Side-chain chemistry of a minibinder against 5-formyltetrahydrofolate cyclo-ligase

A surface that mixes hydrocarbon side chains with carboxylates poses a chemical problem: a partner must cover the former without stripping the latter of water and offering nothing in return. The site considered here, on 5-formyltetrahydrofolate cyclo-ligase, is such a surface, built largely from loops. Variants of a 90-residue minibinder are each compared with the incumbent, the best design so far. All structures and outcomes come from computation, and none from experiment.

Target sequence: MRDRKAIRSELRQRRRALSQDQQKQAAAGVLEQIKRRPEYQRSQKLAVYLANDGEISPENIVSHAWNEGKSCYLPVLDEHDKSKLHFQLYTPDTILLPNRFNIPEPVLDLSLCIPATDLDLVLMPLTGFDESGQRLGMGGGFYDRAFAFIKTVNKPVLIGLAHECQKVDSIPVEDWDVPMSGVITGEKAY

Starting binder: MAKLLSLELKKYMGQRLPSKQYLRVAEIGLGNFKYHRDEMSKEEMVNYLKSLRKHVKKAVKRFKGKPEAEELKRLYEEVDRILKEVEAMQ

Structure prediction before any mutation:
């Protein structure tokens, strides 16, 4: 019996088992993969994330983007309206404080937020993916709700970031997901 | 908007933060109010500003002797001034 919950659990275990050196190597590799992509090269406003729970880290992409004069943004969940994400400018001066789960997040500063429609590129963490384009997100549907409008507007471009160990043969279709343009690992662009 | 700002204020201003971080969070709290006050009723503005003023006043005492205490005192005075202006609105 292969449901999405069981697959998520297995793939999270694989991700958590990666060593610190494997994580550093993957973070460097994902930068090398994305640098060659036209969608990255022409983007000015990128949504990124802070890696948690063994997720592949976009930290090197963020540093590289800053050095090129690109603007990076972090998703901030609206605690009053859980269907809404704010996209807040992320700089070296951004105040990060632990939330109730002890996970760092920015202090919401509405003067620094832009609508999702203003983003050029979104890097999003995955729990799993297959080569046919099916994916498992983190299980909250937040990115799917925030970017549902993409079906009528060709922007932003959505790219999933994952470790190679998060690739599986097939993922069962249970929920409707917003389509992604691709998946990038530390070794390969899919 | 008022509900979002009130939740964010509660989330951060009740925490034990170092003086520099507390000052910056308090400044953000006032900034969020200033940029979005036109989406708040008079009652909502008054309640928000009273809560912010209360937290900043406590912080001035908590951080006595630190350089941030003087900046927090100036912030308190600005919040208090704005609150009085809002209370006087028709």

In the starting model, the binder's first two helices and their connecting loop meet the target's nonpolar I95, L97, V107, L108 and L110, together with its acidic D78, E79, E105 and D109.

1. The first variant combines E8I in helix 1 with R24V in helix 2, replacing residues that rest on target L108 and I95, respectively. Relative to the incumbent, it is predicted to be a far poorer binder. No reliable complex emerges, and the effects of the two mutations cannot be separated.

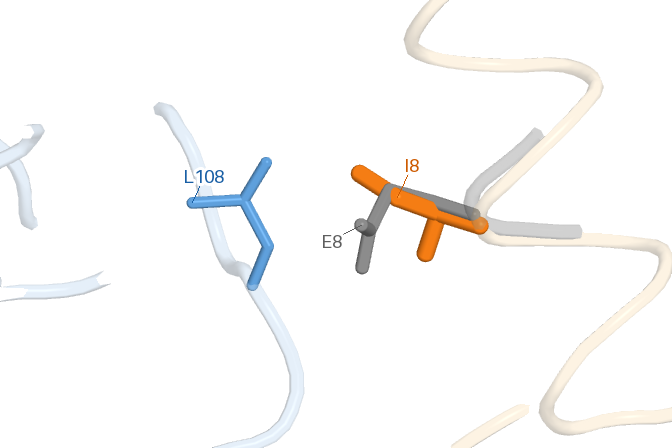
E8I beside target L108, overlaid on the earlier pose, with the old side chain gray, the new one orange and the target blue. Only one of the repeated predictions is pictured each time, with dashes for its possible hydrogen bonds; the text goes by what most predictions agree on, which may be fewer bonds.

2. L5A shortens a helix 1 leucine that grazes target L110, while L17I reshapes a loop leucine lying against target L97. With these mutations, predicted affinity falls steeply. The binder has no well-defined placement; isoleucine's branch near the backbone may fit L97 badly, although L5A could also be responsible.

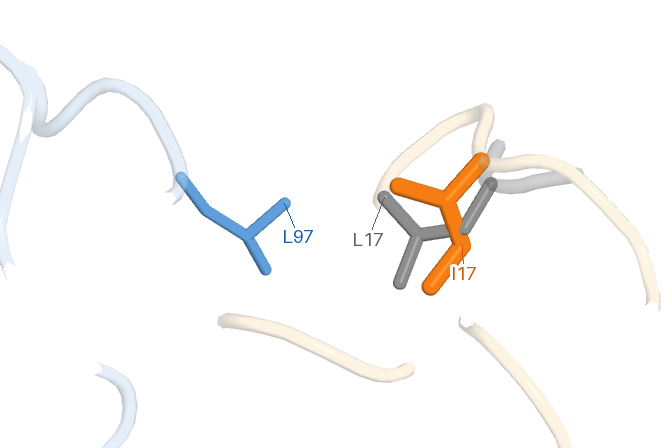
L17I and target L97, overlaid on the earlier pose.

3. L4V, E8F and I28G alter both helices. Binder L4 touches target D78, L108 and L110, E8 touches target L108, and I28 covers target V107 and D109. Once the mutations are introduced, the modelled interaction weakens greatly. No dependable pose remains. Glycine removes a side chain and tends to destabilize helices, making I28G a plausible but unproven cause.

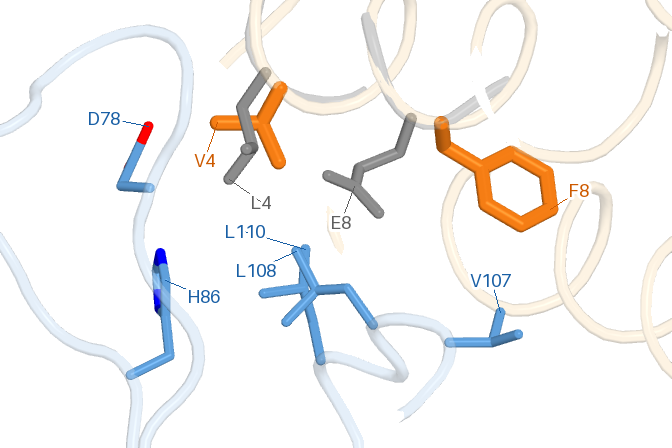
L4V and E8F on the earlier pose, among target D78, H86, V107, L108 and L110.

4. L5S, Y12M and N32H come together. Binder L5 skims target L110; Y12 lies on target L97 and V107 and hydrogen-bonds to E105; N32 hydrogen-bonds to the target backbone at L108 and L110. According to the prediction, the variant is much worse at holding the target. Its position is unresolved, perhaps because polar anchors on both helices change at once.

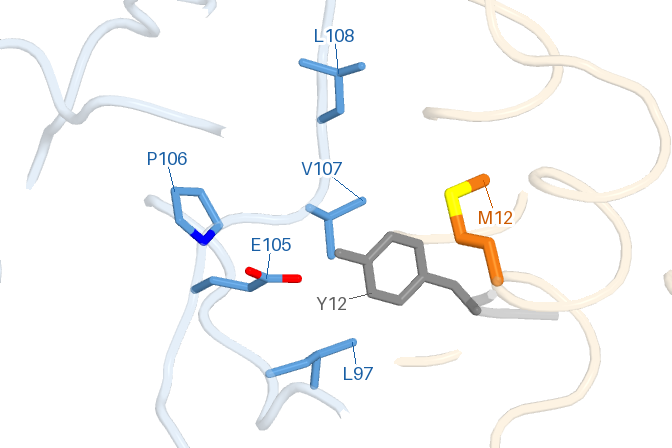
Y12M on the earlier pose, with target L97, E105, P106, V107 and L108.

5. H36Y replaces a helix 2 histidine that leans on target L110. The model indicates a much stronger interface, and this variant becomes the incumbent. Tyrosine keeps the contact, while binder L5 settles onto target L110 and Q21 onto target I95. Binder K11 loses its salt bridge to target E79, and E8 approaches the like charge of target E105. The broader packing may outweigh these electrostatic costs.

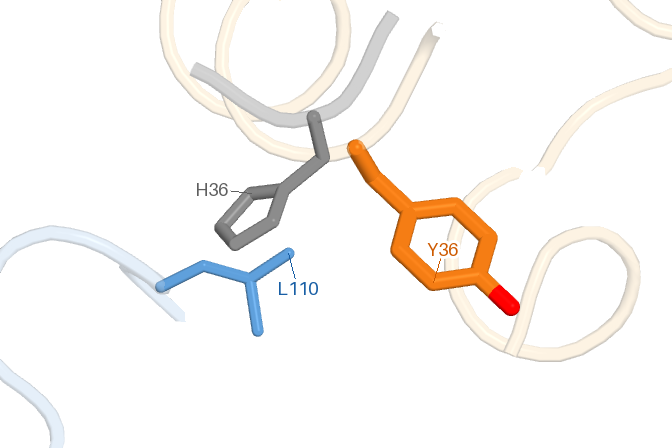
H36Y next to target L110.

6. Y35W and Y36S change adjacent helix 2 tyrosines, both against target L110 and the first also against S111. Compared with the incumbent, the variant is predicted to be a roughly equivalent binder, and it is not carried forward. W35 preserves its predecessor's contacts, S36 scarcely reaches L110, and binder L5 and L7 release target L110 and H80, respectively. The larger indole may compensate for the small serine.

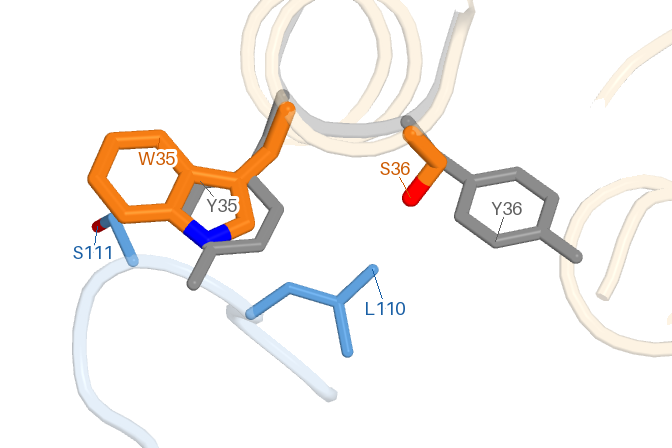
Y35W and Y36S with target L110 and S111.

7. M1S removes the terminal methionine's contact with target L110, and Q21W enlarges a helix 2 residue touching target I95. So modified, the binder suffers a large fall in computed affinity. The model cannot place it with confidence. Tryptophan may crowd the surface around I95, but the loss of methionine is not examined separately.

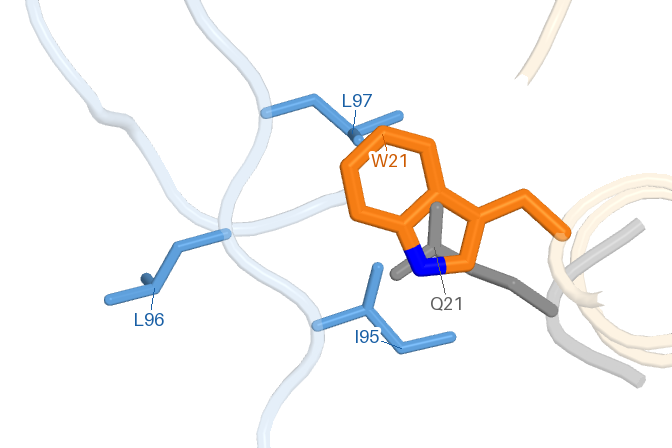
Q21W on the earlier pose, near target I95, L96 and L97.

8. I82V trims a helix 4 residue that has no persistent contact with the target. Once it is introduced, the predicted interaction weakens sharply. Valine makes no steady contact either, and binder L7 loses its packing against target H80. The contacts do not explain so large an effect; a change in the binder's internal packing is one possibility.

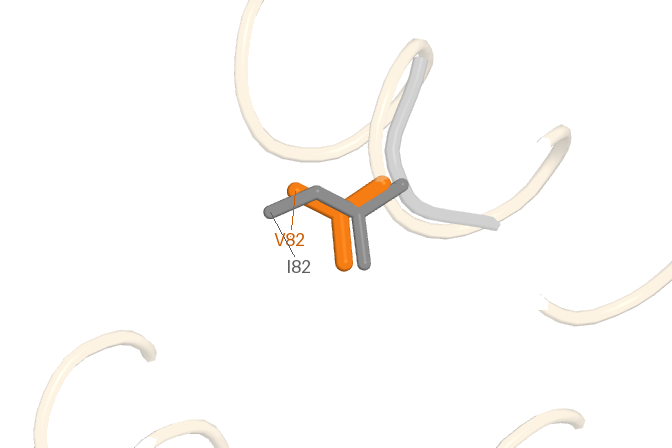
I82V, with no target residue near enough to be drawn.

9. Q21L, G29M and Y36L all lie in helix 2, where Q21 meets target I95, G29 has no lasting partner, and Y36 meets target L110. By the prediction, they make the binder better at holding the target, and all three pass into the incumbent. L21 and L36 keep the same partners, while M29 brushes target V107 and L108. Leucine plausibly suits the nonpolar I95 better than glutamine does, and replacing glycine may steady the helix, but no single mutation can be credited.

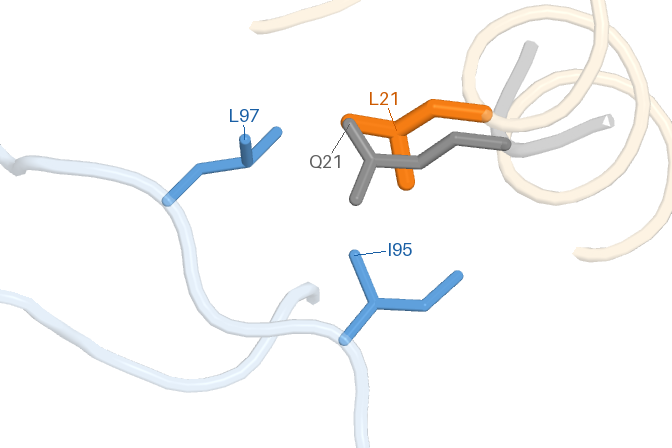
Q21L beside target I95 and L97.

10. R24E reverses the charge of a helix 2 arginine that lies along target I95 and hydrogen-bonds to the backbone of target D93. In the model, the interface weakens severely. No trustworthy arrangement is found. Glutamate is shorter, cannot donate that hydrogen bond, and brings negative charge toward an acidic surface, any of which could contribute.

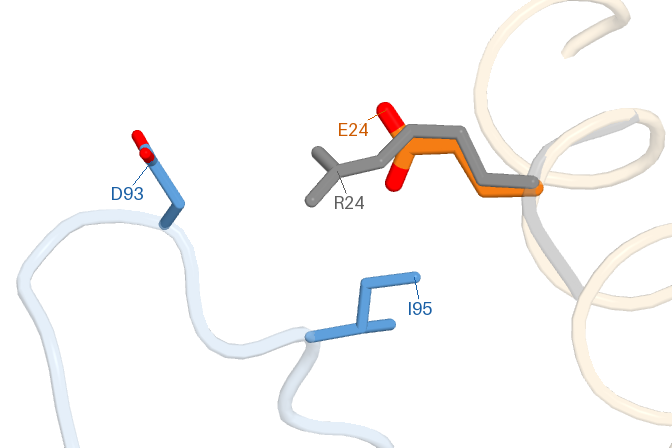
R24E on the earlier pose, with target D93 and I95.

11. E8L replaces a helix 1 glutamate that touches target L108 and sits near the like-charged E79, while L36Y restores tyrosine at a position facing target L110. Relative to the incumbent, the pair gives a better predicted binder and is carried forward. L8 contacts target E79 and L108, Y36 stays on L110, and binder L4 now also reaches E79. Relief of charge repulsion is a likely contribution, though the returning tyrosine may share the credit.

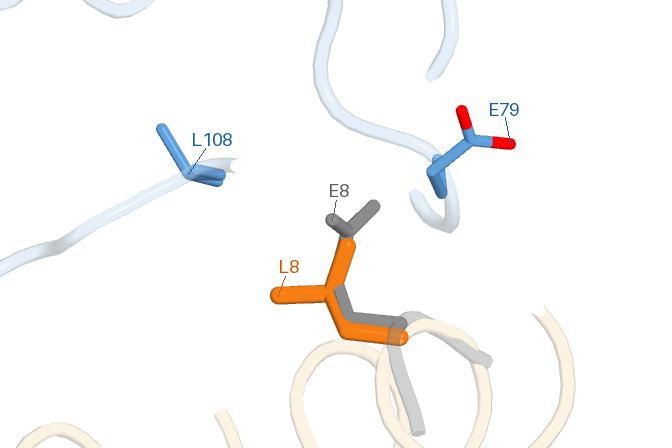
E8L with target E79 and L108.

12. I28E puts a carboxylate where the helix 2 isoleucine covers target V107 and D109. Through this mutation, expected affinity drops a long way. The complex has no dependable geometry, probably because a negative charge suits neither the nonpolar valine nor the nearby aspartate.

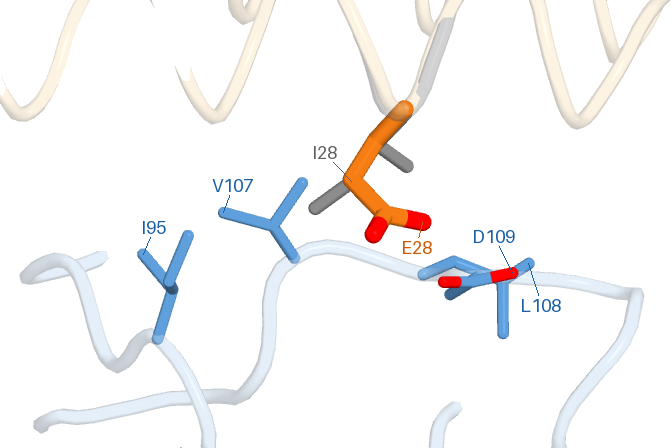
I28E on the earlier pose, among target I95, V107, L108 and D109.

13. N32H, now alone, replaces the helix 2 amide that hydrogen-bonds to the target backbone at L108 and L110. With histidine in place, the computed interaction weakens. H32 retains the bond and packing at L110 but loses the bond to L108. Other contacts shift: binder Y12 gains a bond to that backbone but leaves target L97, L4 trades target L108 for H80, and I28 leaves target V107. The ring seems unable to reproduce the compact amide's geometry.

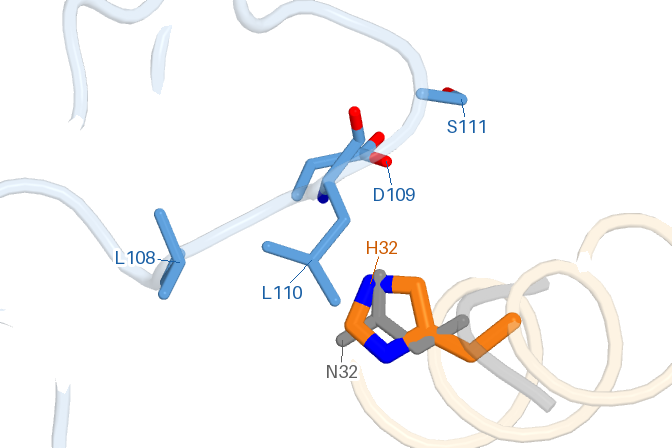
N32H alongside target L108, D109, L110 and S111.

14. L4N and Y12R make helix 1 more polar, at positions where L4 contacts target D78, E79 and L108 and Y12 covers target L97 and V107. The prediction finds the variant far worse at holding the target. It yields no credible pose, which suggests that polarity, even positive charge near target acids, does not replace the lost nonpolar packing.

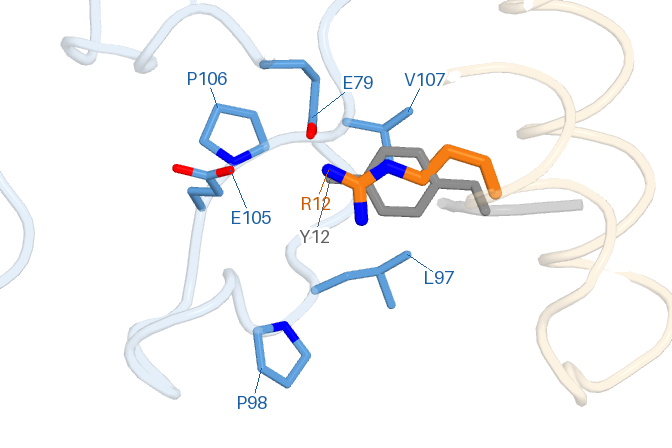
Y12R with target E79, L97, P98, E105, P106 and V107.

15. I28H substitutes an imidazole for the isoleucine resting on target V107 and D109. The model reports a far weaker interface. The binder docks differently, with H28 against target L97 and E105 and hydrogen-bonded to the backbone of P98. Together with I28E, this implies that the original arrangement depends on a nonpolar side chain here.

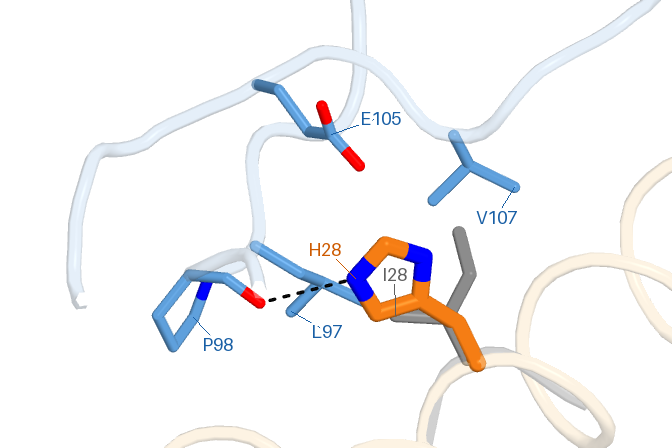
I28H near target L97, P98, E105 and V107, with the old binder laid onto the new pose.

16. L4M, L7E and Y35Q change residues that touch, respectively, target D78, E79 and L108; target E79 and H80; and target L110 and S111. Against the incumbent, the variant is a much poorer predicted binder. M4 keeps D78 but exchanges its other partners for L110, and Q35 makes only glancing contact. E7 adds hydrogen bonds to target H80, yet these apparently fail to offset the lost packing and a carboxylate placed beside target E79.

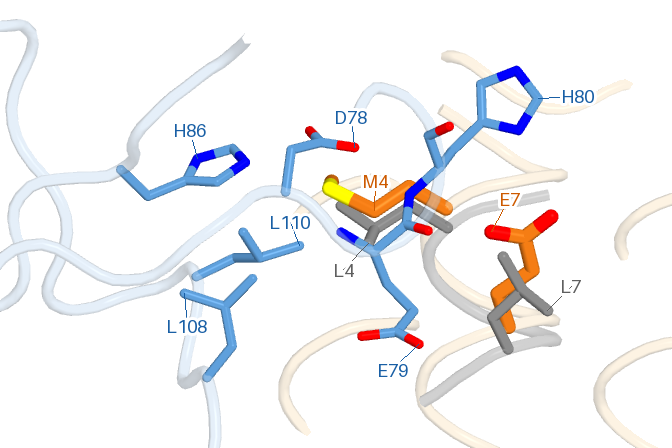
L4M and L7E among target D78, E79, H80, H86, L108 and L110.

17. L4Y and N32Y install aromatic rings in place of the leucine on target D78, E79 and L108 and the asparagine bonded to the target backbone. With this modification, modelled affinity falls heavily. The binder adopts another pose, in which both tyrosines lie on target P98 and Y32 hydrogen-bonds to its backbone. One or both rings may be too bulky for the original fit.

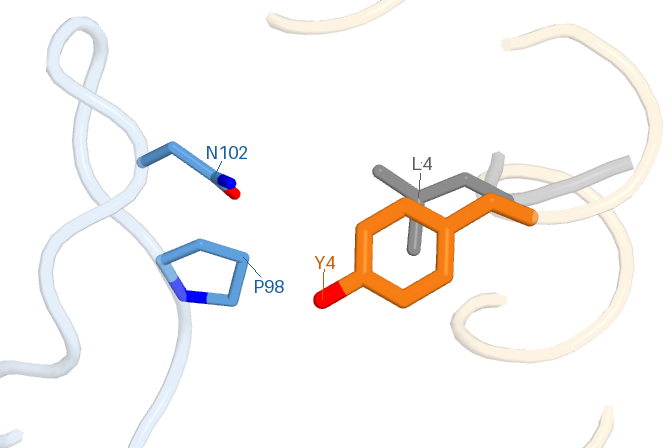
L4Y near target P98 and N102, with the old binder laid onto the new pose.

The best design overall is variant 11, which differs from the start by E8L, Q21L, G29M and H36Y. It is predicted to bind far better than the starting design, and its interface is modelled with confidence.

Final binder: MAKLLSLLLKKYMGQRLPSKLYLRVAEIMLGNFKYYRDEMSKEEMVNYLKSLRKHVKKAVKRFKGKPEAEELKRLYEEVDRILKEVEAMQ

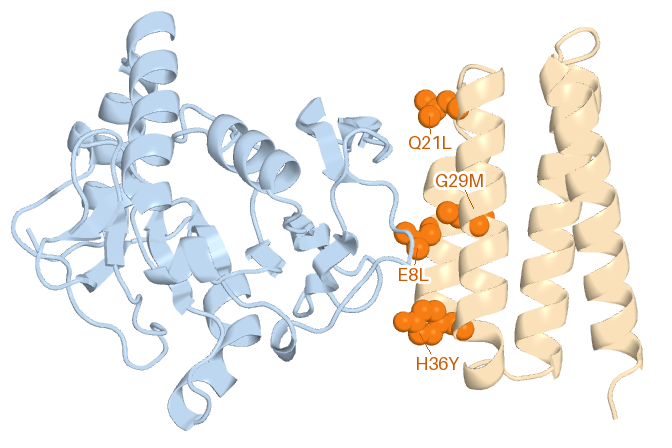
The final complex, with the target pale blue, the binder pale orange and side chains that differ from the start as orange spheres.

The predictions favor a largely nonpolar binder face with a few well-placed polar groups. On helix 1, leucines at 4, 7 and 8 cover target D78 to H80 and L108, K11 forms salt bridges with target E79 and E105, and Y12 lies on target L97 and V107. Binder L17 and L21 extend the packing over target L97 and I95. Support for these choices comes from modelled contacts and combined mutations.

Single mutations give firmer evidence on helix 2. There the predictions prefer arginine to glutamate at 24, beside target I95; isoleucine at 28, over target V107; and asparagine at 32, for the target backbone at L108 and L110. Tyrosine is favored over histidine at 36, although good coverage of target L110 by positions 35 and 36 together may matter more than one identity. The predictions argue against carboxylates near the target's acids, polar residues at 28, rings at 32, and trimming I82, despite its lack of steady contact with the target.